# Shaping a minibinder for a Persicobacteraceae lipopolysaccharide-assembly protein

The binder covers a patch of β-strands and neighbouring loops on its target, a lipopolysaccharide-assembly protein from Persicobacteraceae. The patch is rich in aspartate and glutamate, interspersed with amide side chains and a little hydrophobic surface.

Target sequence: MNKFKLYIGNLLFIAASTFLFSGCGFYSFTGASIDYSKVRTISIGTFYDESNAGPANLSQDFTNAIRDYFQQNTSLALVDEEGDLQIEGIITGYRFSPQAPQSGGNQNIDGADAAGVERLTITVKADYINNSDDTFDFENKSFSFFDDYDPNSQDRSSAEQNLIPVITDQIILDIFNATVANW

Starting binder: SPPIEVKVRRFPFSRRPNPPYLVRVKRNGEIKPLYLGDDANRLEFEFQGRRYVVERRGDRFFLREV

Computed backbone of the complex, before any changes:
């Protein structure tokens, strides 16, 4: 009898503790919260490639991708200039570097660790303003991401076609989360 | 009432030949963006029911009520 009451009490305590943690949704934002009653438009400038190292279309592809992402994921209208929100930036880095396999990457085969991988890293620097609420404005903020490929499986040119979209999509998501998301 | 906060910036990544200055005036959480062309040195505006002018002299900006 007392053992069952104790188990039921422990279960209720565990359930209540879990319920208290469900309020963690209130901690959800480190990014901007947008008042869409005041903010209707966004302008996103051309991200020129000042690294001088990426493929010729990098600037155009990145600029189109970030504009498309904001159009698809907000109710904001894209304008050429002087939007209620403004994002400007440049591509500052485009670099391949050799990398050892990650230790947690399940590389248990000898020789595979010695081969390593190549890492493409892209870096973007951006400015953001909100003309209704400057709390989350930033200047010269760097956004960087990387992805790896196996140079024994692909040549660099083929790998670039796959790596660039993965890297740029994450950079765009990071910019989105720093500007208009509630995180 | 508290003083108006004025922030001025230019868009450093713009490739426009003469990008305007963005002059933002702020008081009590309200922001008004103003765009002052590179060839202009003053702009009159209304903010919170009163009239003001911002004047540019070189790279410095001055605000006064009119």
């Amino acid at each position: 009898m007392n053992k069952f009451k104790l188990y039921i009490g422990n279960l209720l305590f565990i359930a209540a503790s879990t319920f208290l943690f469900s309020g963690c949704g209130f901690y959800s934002f480190t990014g901007a919260s947008i008042d869409y009653s005041k903010v209707r438009t966004i302008s996103i400038g051309t991200f020129y490639d000042e690294s001088n190292a990426g493929p010729a279309n990098l600037s155009q592809d990145f600029t189109n991708a970030i504009r498309d992402y904001f159009q698809q994921n907000t109710s904001l209208a894209l304008v050429d200039e002087e939007g209620d929100l403004q994002i400007e930036g440049i591509i500052t880095g485009y670099r391949f570097s050799p990398q050892a396999p990650q230790s947690g990457g399940n590389q248990n085969i000898d020789g595979a660790d010695a081969a390593g991988v190549e890492r493409l890293t892209i870096t973007v620097k951006a400015d953001y303003i909100n003309n209704s609420d400057d709390t989350f404005d930033f200047e010269n903020k760097s956004f960087s991401f990387f992805d790896d490929y196996d140079p024994n499986s692909q040549d660099r040119s083929s790998a670039e076609q796959n790596l660039i979209p993965v890297i740029t999509d994450q950079i765009i998501l990071d910019i989105f989360n720093a500007t208009v998301a509630n995180w | 009432s508290p003083p108006i906060e004025v922030k001025v910036r230019r868009f450093p990544f713009s490739r426009r030949p003469n990008p305007p200055y963005l002059v933002r005036v702020k008081r009590n959480g309200e922001i008004k963006p103003l765009y002052l062309g590179d060839d202009a040195n003053r702009l009159e505006f209304e903010f919170q029911g009163r009239r003001y002018v911002v004047e540019r002299r070189g790279d410095r900006f001055f605000l006064r009520e009119v």

All structures and outcomes here are computational predictions, with no experimental test behind them. Each mutant is built on the baseline, the best design so far, and compared with it.

## Lys26→Glu/Tyr35→Lys

With Lys26→Glu/Tyr35→Lys, predicted binding is greatly reduced. In the starting binder, Lys26 on strand 2 forms a salt bridge with target Asp134. Tyr35 on strand 3 rests against target Glu82 and hydrogen-bonds to target Gln86 and Asn131. The mutant cannot be placed reliably on the target. Charge repulsion and loss of the ring are both plausible causes, but this pair does not separate them.

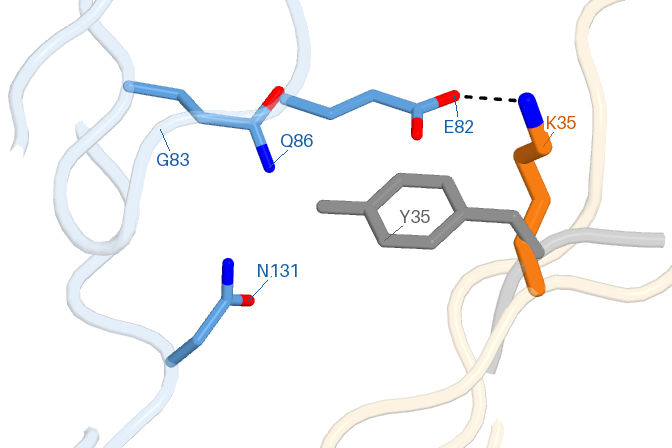
Tyr35→Lys, with the old side chain gray, the new one orange, and target Glu82, Gln86 and Asn131 blue. Dashes in these pictures mark polar contacts in a single prediction; the description keeps to bonds found in a majority of the models.

## Arg16→Gly/Lys26→Glu

The Arg16→Gly/Lys26→Glu mutant is expected to be a much weaker binder. Glycine removes the loop side chain that pairs with target Glu81, while glutamate again reverses the charge facing target Asp134. No dependable binding mode emerges. Suspicion falls on the shared Lys26→Glu, although neither mutant isolates it.

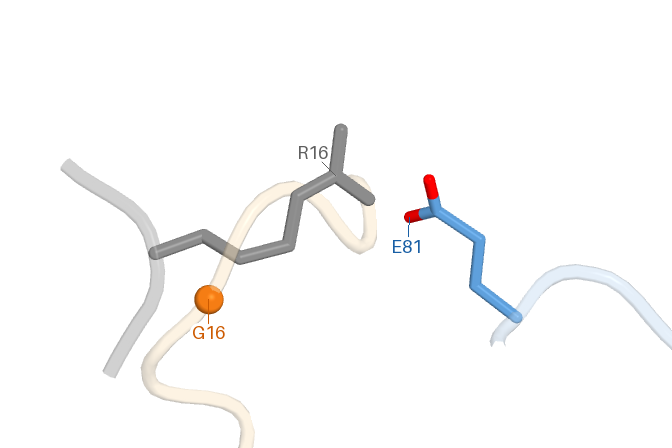
Arg16→Gly beside target Glu81.

## Arg24→Tyr

Predicted affinity decreases sharply with Arg24→Tyr. On binder strand 2, the arginine lies against target Ile129 and forms a salt bridge with target Asp137. Tyrosine replaces this flexible cation with a rigid, neutral ring. The ring may fit poorly, but the mutant's placement is too uncertain to show how.

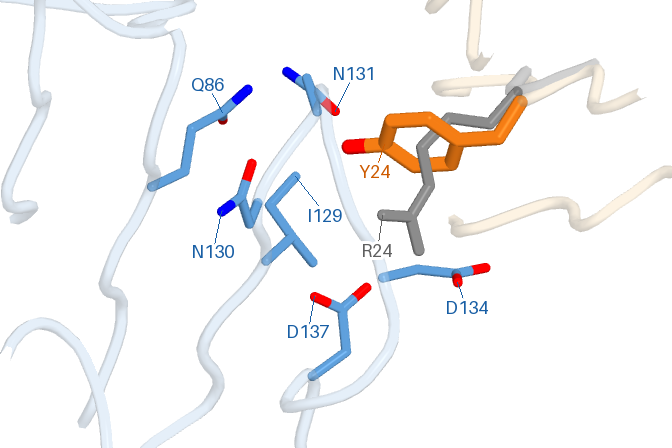
Arg24→Tyr overlaid on the baseline pose, near target Ile129, Asn131 and Asp137.

## Leu22→His/Pro33→Asn

Leu22→His/Pro33→Asn is inferior by the score. Binder Leu22 on strand 2 touches target Ile129, and Pro33 on strand 3 touches target Asn131. Both replacements are more polar, and losing proline also frees the backbone. Either could loosen the fit, though there is no trustworthy complex to inspect.

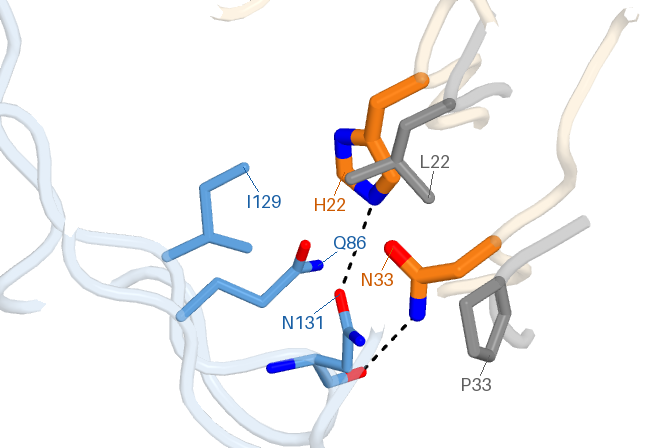
Leu22→His/Pro33→Asn with target Gln86, Ile129 and Asn131.

## Arg15→Ile

Arg15→Ile reduces predicted binding. This binder loop residue keeps its contact with target Tyr48 but loses its salt bridge to target Glu50. Elsewhere, binder Tyr35 loses its hydrogen bond to target Asn131. Hydrophobic contact alone apparently cannot replace what arginine supplies.

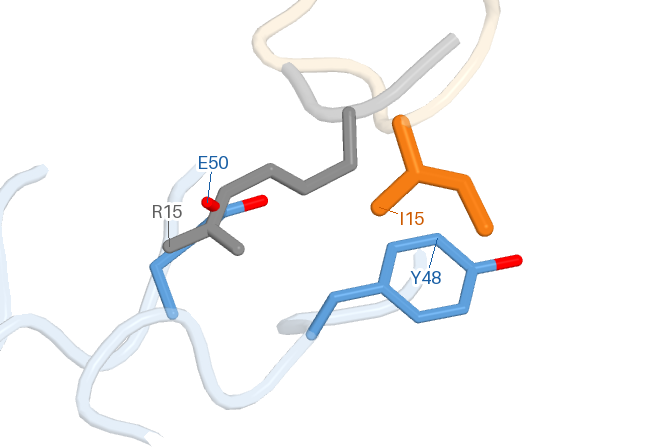
Arg15→Ile near target Tyr48 and Glu50, with the old binder overlaid on the new pose.

## Phe11→Pro

Phe11→Pro improves predicted binding and becomes the baseline. The loop phenylalanine lies across target Gln86, Glu88 and Ile129, whereas proline keeps only Glu88. Neighbouring binder Pro12 gains contact with target Asp127 as Arg9 stops packing there, and the salt bridges from binder Lys7 to target Asp134 and binder Arg9 to target Glu139 disappear.

These contacts do not explain the gain. Proline restricts backbone rotation, so it may favor a loop shape that suits the target.

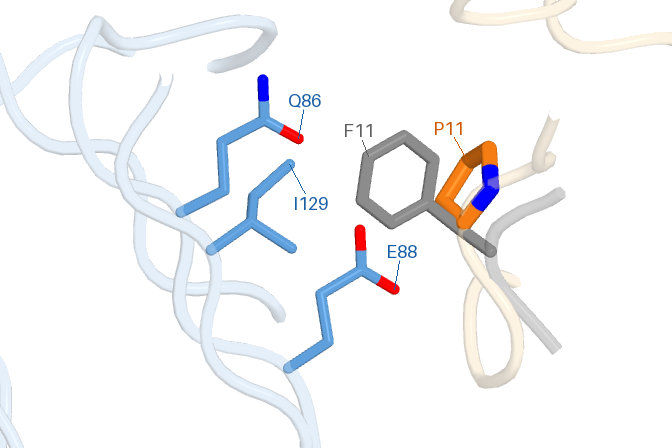
Phe11→Pro with target Gln86, Glu88 and Ile129.

## Arg24→His

Arg24→His is expected to give a weaker binder than the new baseline. Histidine hydrogen-bonds to target Asn131 but gives up arginine's contacts with target Ile129 and Asp137. Binder Leu22 now meets Ile129, binder Arg9 switches from target Asp127 to Asp137 and Glu139, and binder Lys26 loses its packing against target Asp134. As with tyrosine, a ring seems ill suited to this site.

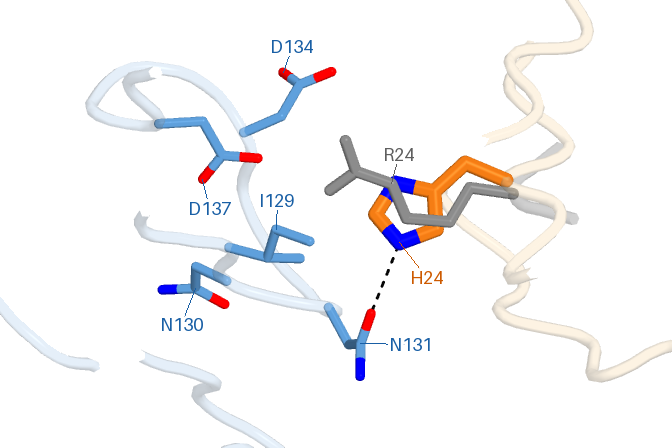
Arg24→His among target Ile129, Asn131, Asp134 and Asp137.

## Lys26→Met

With Lys26→Met, predicted affinity decreases steeply. Lysine both lies against target Asp134 and pairs with its charge. Methionine has a similar reach but is neutral, and the mutant has no reliable docked position. This single mutation suggests that the positive charge matters, consistent with both mutants containing Lys26→Glu.

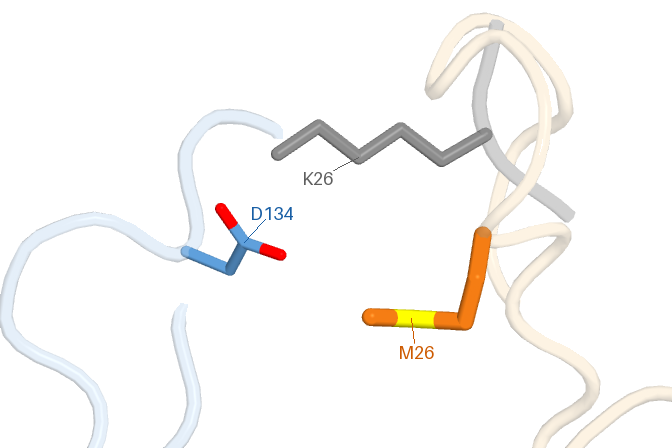
Lys26→Met superimposed on the baseline pose beside target Asp134.

## Pro12→Lys/Phe13→Tyr

Pro12→Lys/Phe13→Tyr is superior by the score, and both loop mutations are carried forward. Previously, binder Pro12 touches target Glu88 and Asp127, while Phe13 spans target Glu88, Gly89, Ile90, Lys125 and Asp127.

Now Lys12 forms a salt bridge with target Asp127, and Tyr13 keeps the ring against target Glu88 through Ile90. Both make backbone hydrogen bonds with target Glu88 and also hydrogen-bond to target Asn140. Binder Arg9 shifts from target Asp127 to Glu139, and binder Tyr35 gains a hydrogen bond to target Asn131. Adding polar partners while keeping an aromatic ring plausibly suits these acidic strands, but the credit belongs to the pair.

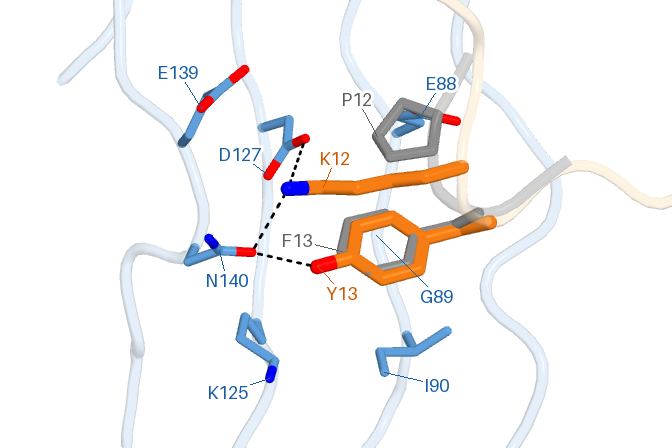
Pro12→Lys/Phe13→Tyr with target Glu88, Gly89, Ile90, Asp127 and Asn140.

## Lys7→His/Tyr13→Arg

Predicted binding is greatly reduced by Lys7→His/Tyr13→Arg. Binder Lys7 on strand 1 only grazes target Glu139, whereas Tyr13 lies along target Glu88 through Ile90 and bonds to Asn140. Losing the ring is therefore the likelier cause, although the mutations come together and yield no convincing complex.

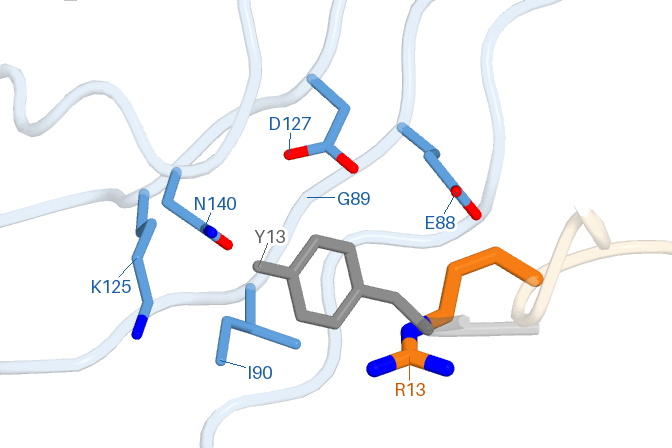
Tyr13→Arg overlaid on the baseline pose, near target Glu88, Gly89, Ile90 and Asn140.

## Tyr35→Ile

Tyr35→Ile is far inferior by the score. Isoleucine still touches target Glu82, but its side chain cannot hydrogen-bond to target Gln86 and Asn131. New packing between binder Arg24 and target Asn131 does not make up the difference. Tyrosine's reach and hydroxyl group appear well matched to these amides.

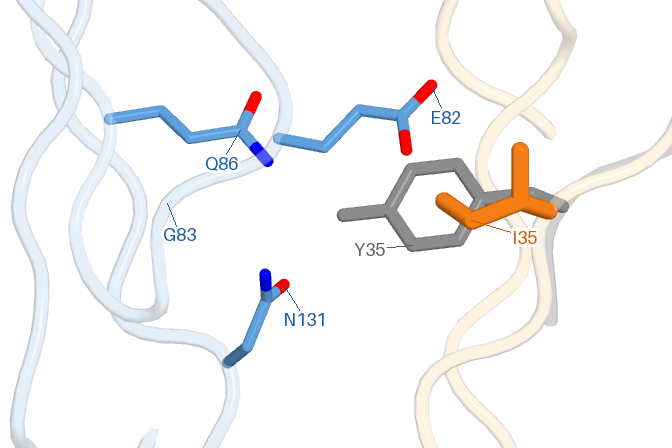
Tyr35→Ile with target Glu82, Gln86 and Asn131.

## Arg9→His

Arg9→His leaves predicted binding essentially unchanged, and the baseline keeps arginine. On binder strand 1, histidine preserves the contact with target Ile129 but loses the packing and salt bridge with target Glu139. That bridge appears dispensable here.

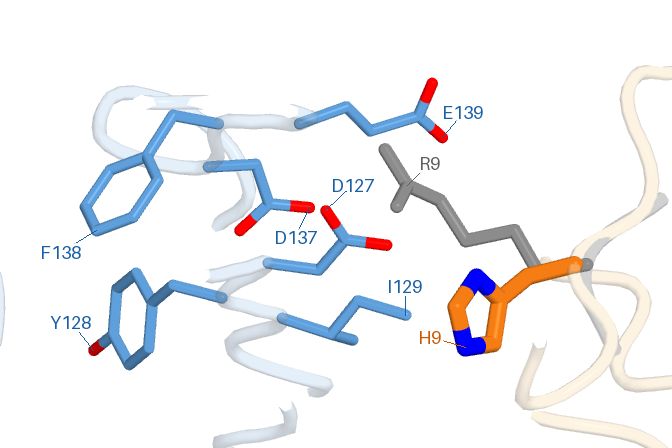
Arg9→His near target Asp127, Ile129 and Glu139.

## Leu63→Val

Predicted affinity increases with Leu63→Val, which joins the baseline. Neither side chain makes lasting contact with the target from this position on binder strand 6. Elsewhere, target Asp127 gains a salt bridge from binder Arg9 and packing from binder Lys12. Valine favors β-strands and may adjust the scaffold, but the contacts give no direct explanation.

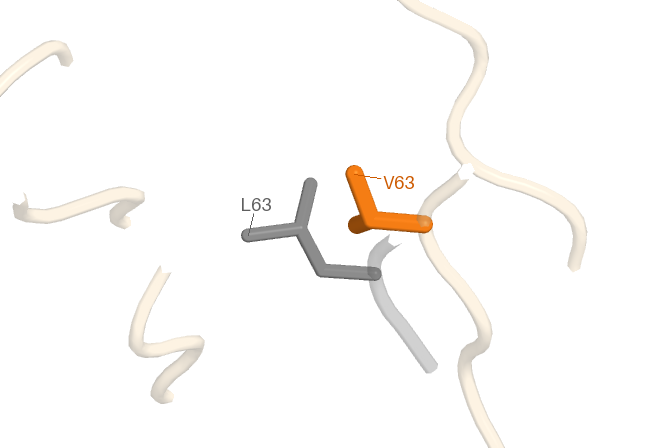
Leu63→Val, with no target residue near enough to draw.

## Arg24→Ser

Arg24→Ser is about equal by the score and is not carried forward. Serine gives up target Ile129 and Asp137 and merely brushes target Asn131. Binder Leu22 picks up Ile129, while binder Arg9 leaves target Asp127 and Glu139 for Asp137.

The Arg24 salt bridge is thus not essential in this baseline. Similar compensation accompanies histidine, which fares worse in an earlier baseline, so serine's small size may be what makes it tolerable.

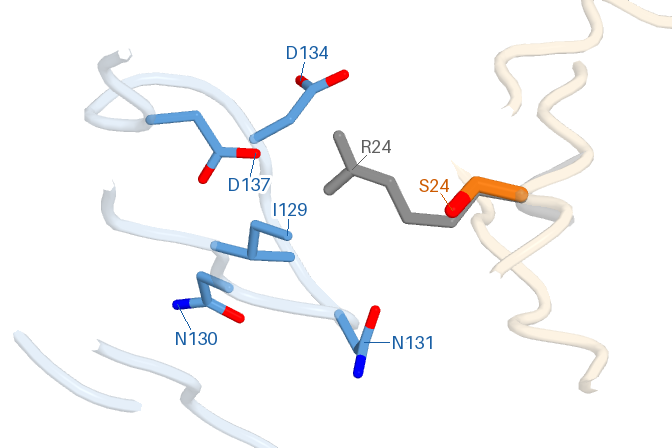
Arg24→Ser among target Ile129, Asn131 and Asp137.

## Arg10→Glu

Predicted affinity decreases with Arg10→Glu. The loop arginine only skims target Glu88, and glutamate makes no persistent contact. However, binder Lys12 and Tyr13 both lose their backbone hydrogen bonds with Glu88. Tyr13 replaces Lys12 in packing against target Asp127 and hydrogen-bonds to it, while binder Leu22 reaches target Ile129. A negative charge near this acidic surface may push the loop out of alignment.

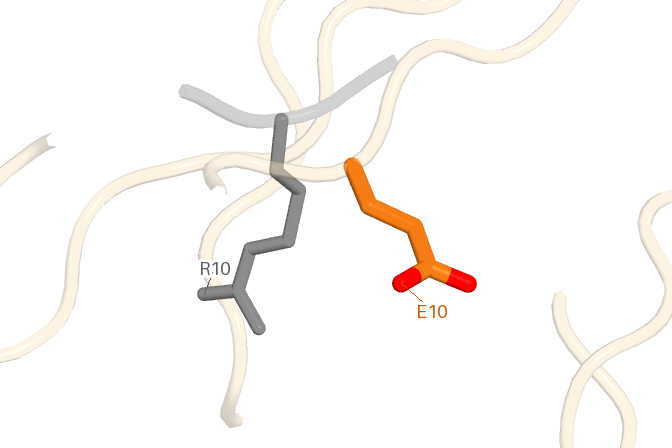
Arg10→Glu, with no target residue within drawing range.

## Tyr13→Leu/Arg24→Phe

Tyr13→Leu/Arg24→Phe is expected to be a much weaker binder. It removes the binder's ring from target Glu88 through Ile90 and introduces one where arginine meets target Ile129 and Asp137. Its binding geometry is unresolved. The result fits the earlier mutants at both positions without singling out either.

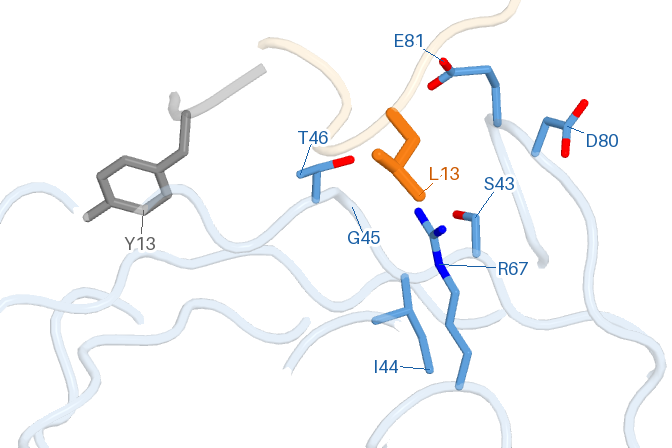
Tyr13→Leu superimposed on the baseline pose, with target Ser43 through Thr46, Arg67, Asp80 and Glu81.

## Arg24→Lys/Tyr35→Glu

Arg24→Lys/Tyr35→Glu greatly reduces predicted binding. Lysine preserves the charge that faces target Asp137, whereas glutamate replaces the partner of target Gln86 and Asn131 with an acid near target Glu82. No reliable pose is available, but since binder position 24 tolerates serine and position 35 suffers with isoleucine, Tyr35→Glu is the stronger suspect.

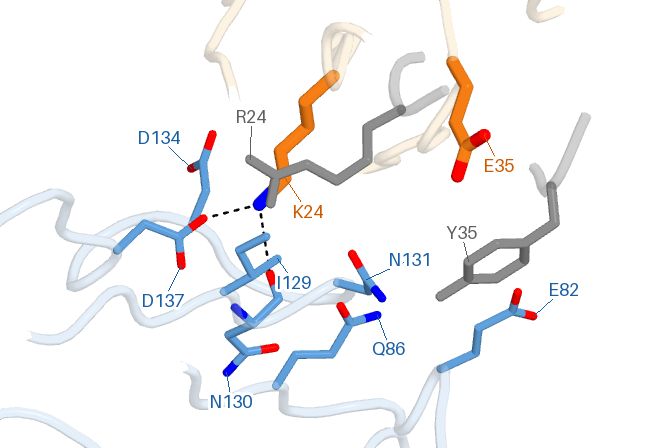
Arg24→Lys/Tyr35→Glu with target Glu82, Gln86, Ile129, Asn131 and Asp137.

## Ile31→Lys

Ile31→Lys is far inferior by the score. On binder strand 3, isoleucine rests against target Asp133 and Asp134. Lysine forms salt bridges with both but packs only against Asp133. Binder Lys12 and Arg24 also lose packing against target Asp127 and Ile129, respectively, where binder Tyr13 and Leu22 gain it. The new bridges would suggest a gain, so isoleucine's shape may matter more here than complementary charge.

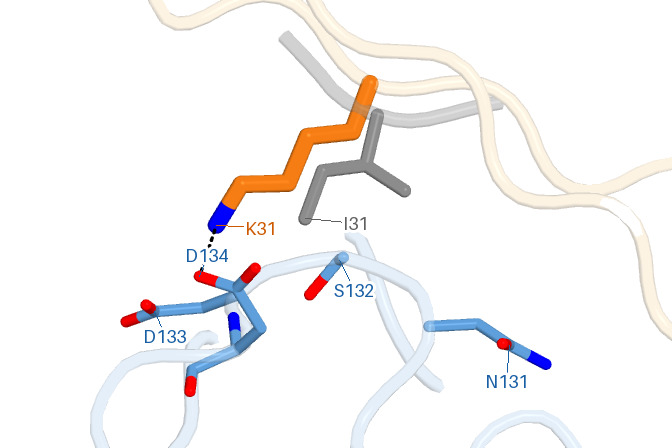
Ile31→Lys beside target Asn131, Ser132, Asp133 and Asp134.

## The final design: Phe11→Pro/Pro12→Lys/Phe13→Tyr/Leu63→Val

The best design carries these four mutations and is expected to be a much stronger binder than the starting design. Its interface is predicted with confidence.

Final binder: SPPIEVKVRRPKYSRRPNPPYLVRVKRNGEIKPLYLGDDANRLEFEFQGRRYVVERRGDRFFVREV

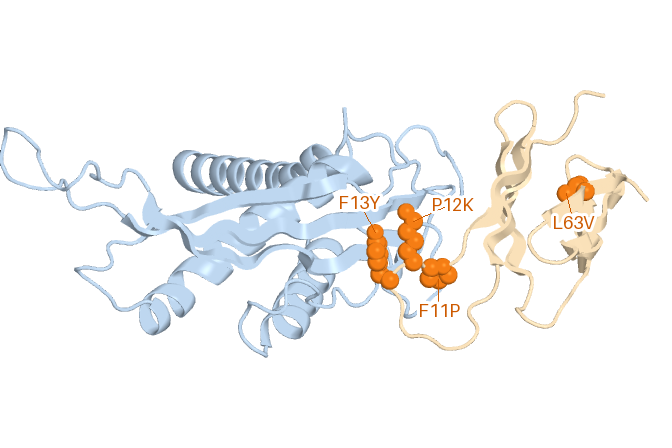
The final complex, with the target pale blue, the binder pale orange, and side chains that differ from the start as orange spheres.

## What this target wants from a binder

The predictions favor well-placed positive charges. The clearest case is binder Lys26 against target Asp134, followed by Arg15 against target Glu50 and Tyr48. Binder Arg16 pairs with target Glu81 and Glu82, though its contribution is never isolated.

They also favor a binder loop with Pro11, Lys12 and Tyr13, which offers backbone hydrogen bonds to target Glu88, a cation to target Asp127 and Glu139, and a ring to target Glu88 through Ile90. On binder strand 3, they prefer a hydrogen-bonding tyrosine at position 35 and a branched, nonpolar isoleucine at 31. Away from the interface, valine is preferred to leucine at 63. Binder position 9 tolerates histidine, and position 24 tolerates serine.

The predictions argue against acidic residues at binder position 10 and probably at 26 and 35, against neutralizing 15 or 26, and against placing a ring at 24 or, less certainly, removing the one at 13. Even on this acidic surface, they disfavor trading the packing of Ile31 for more positive charge.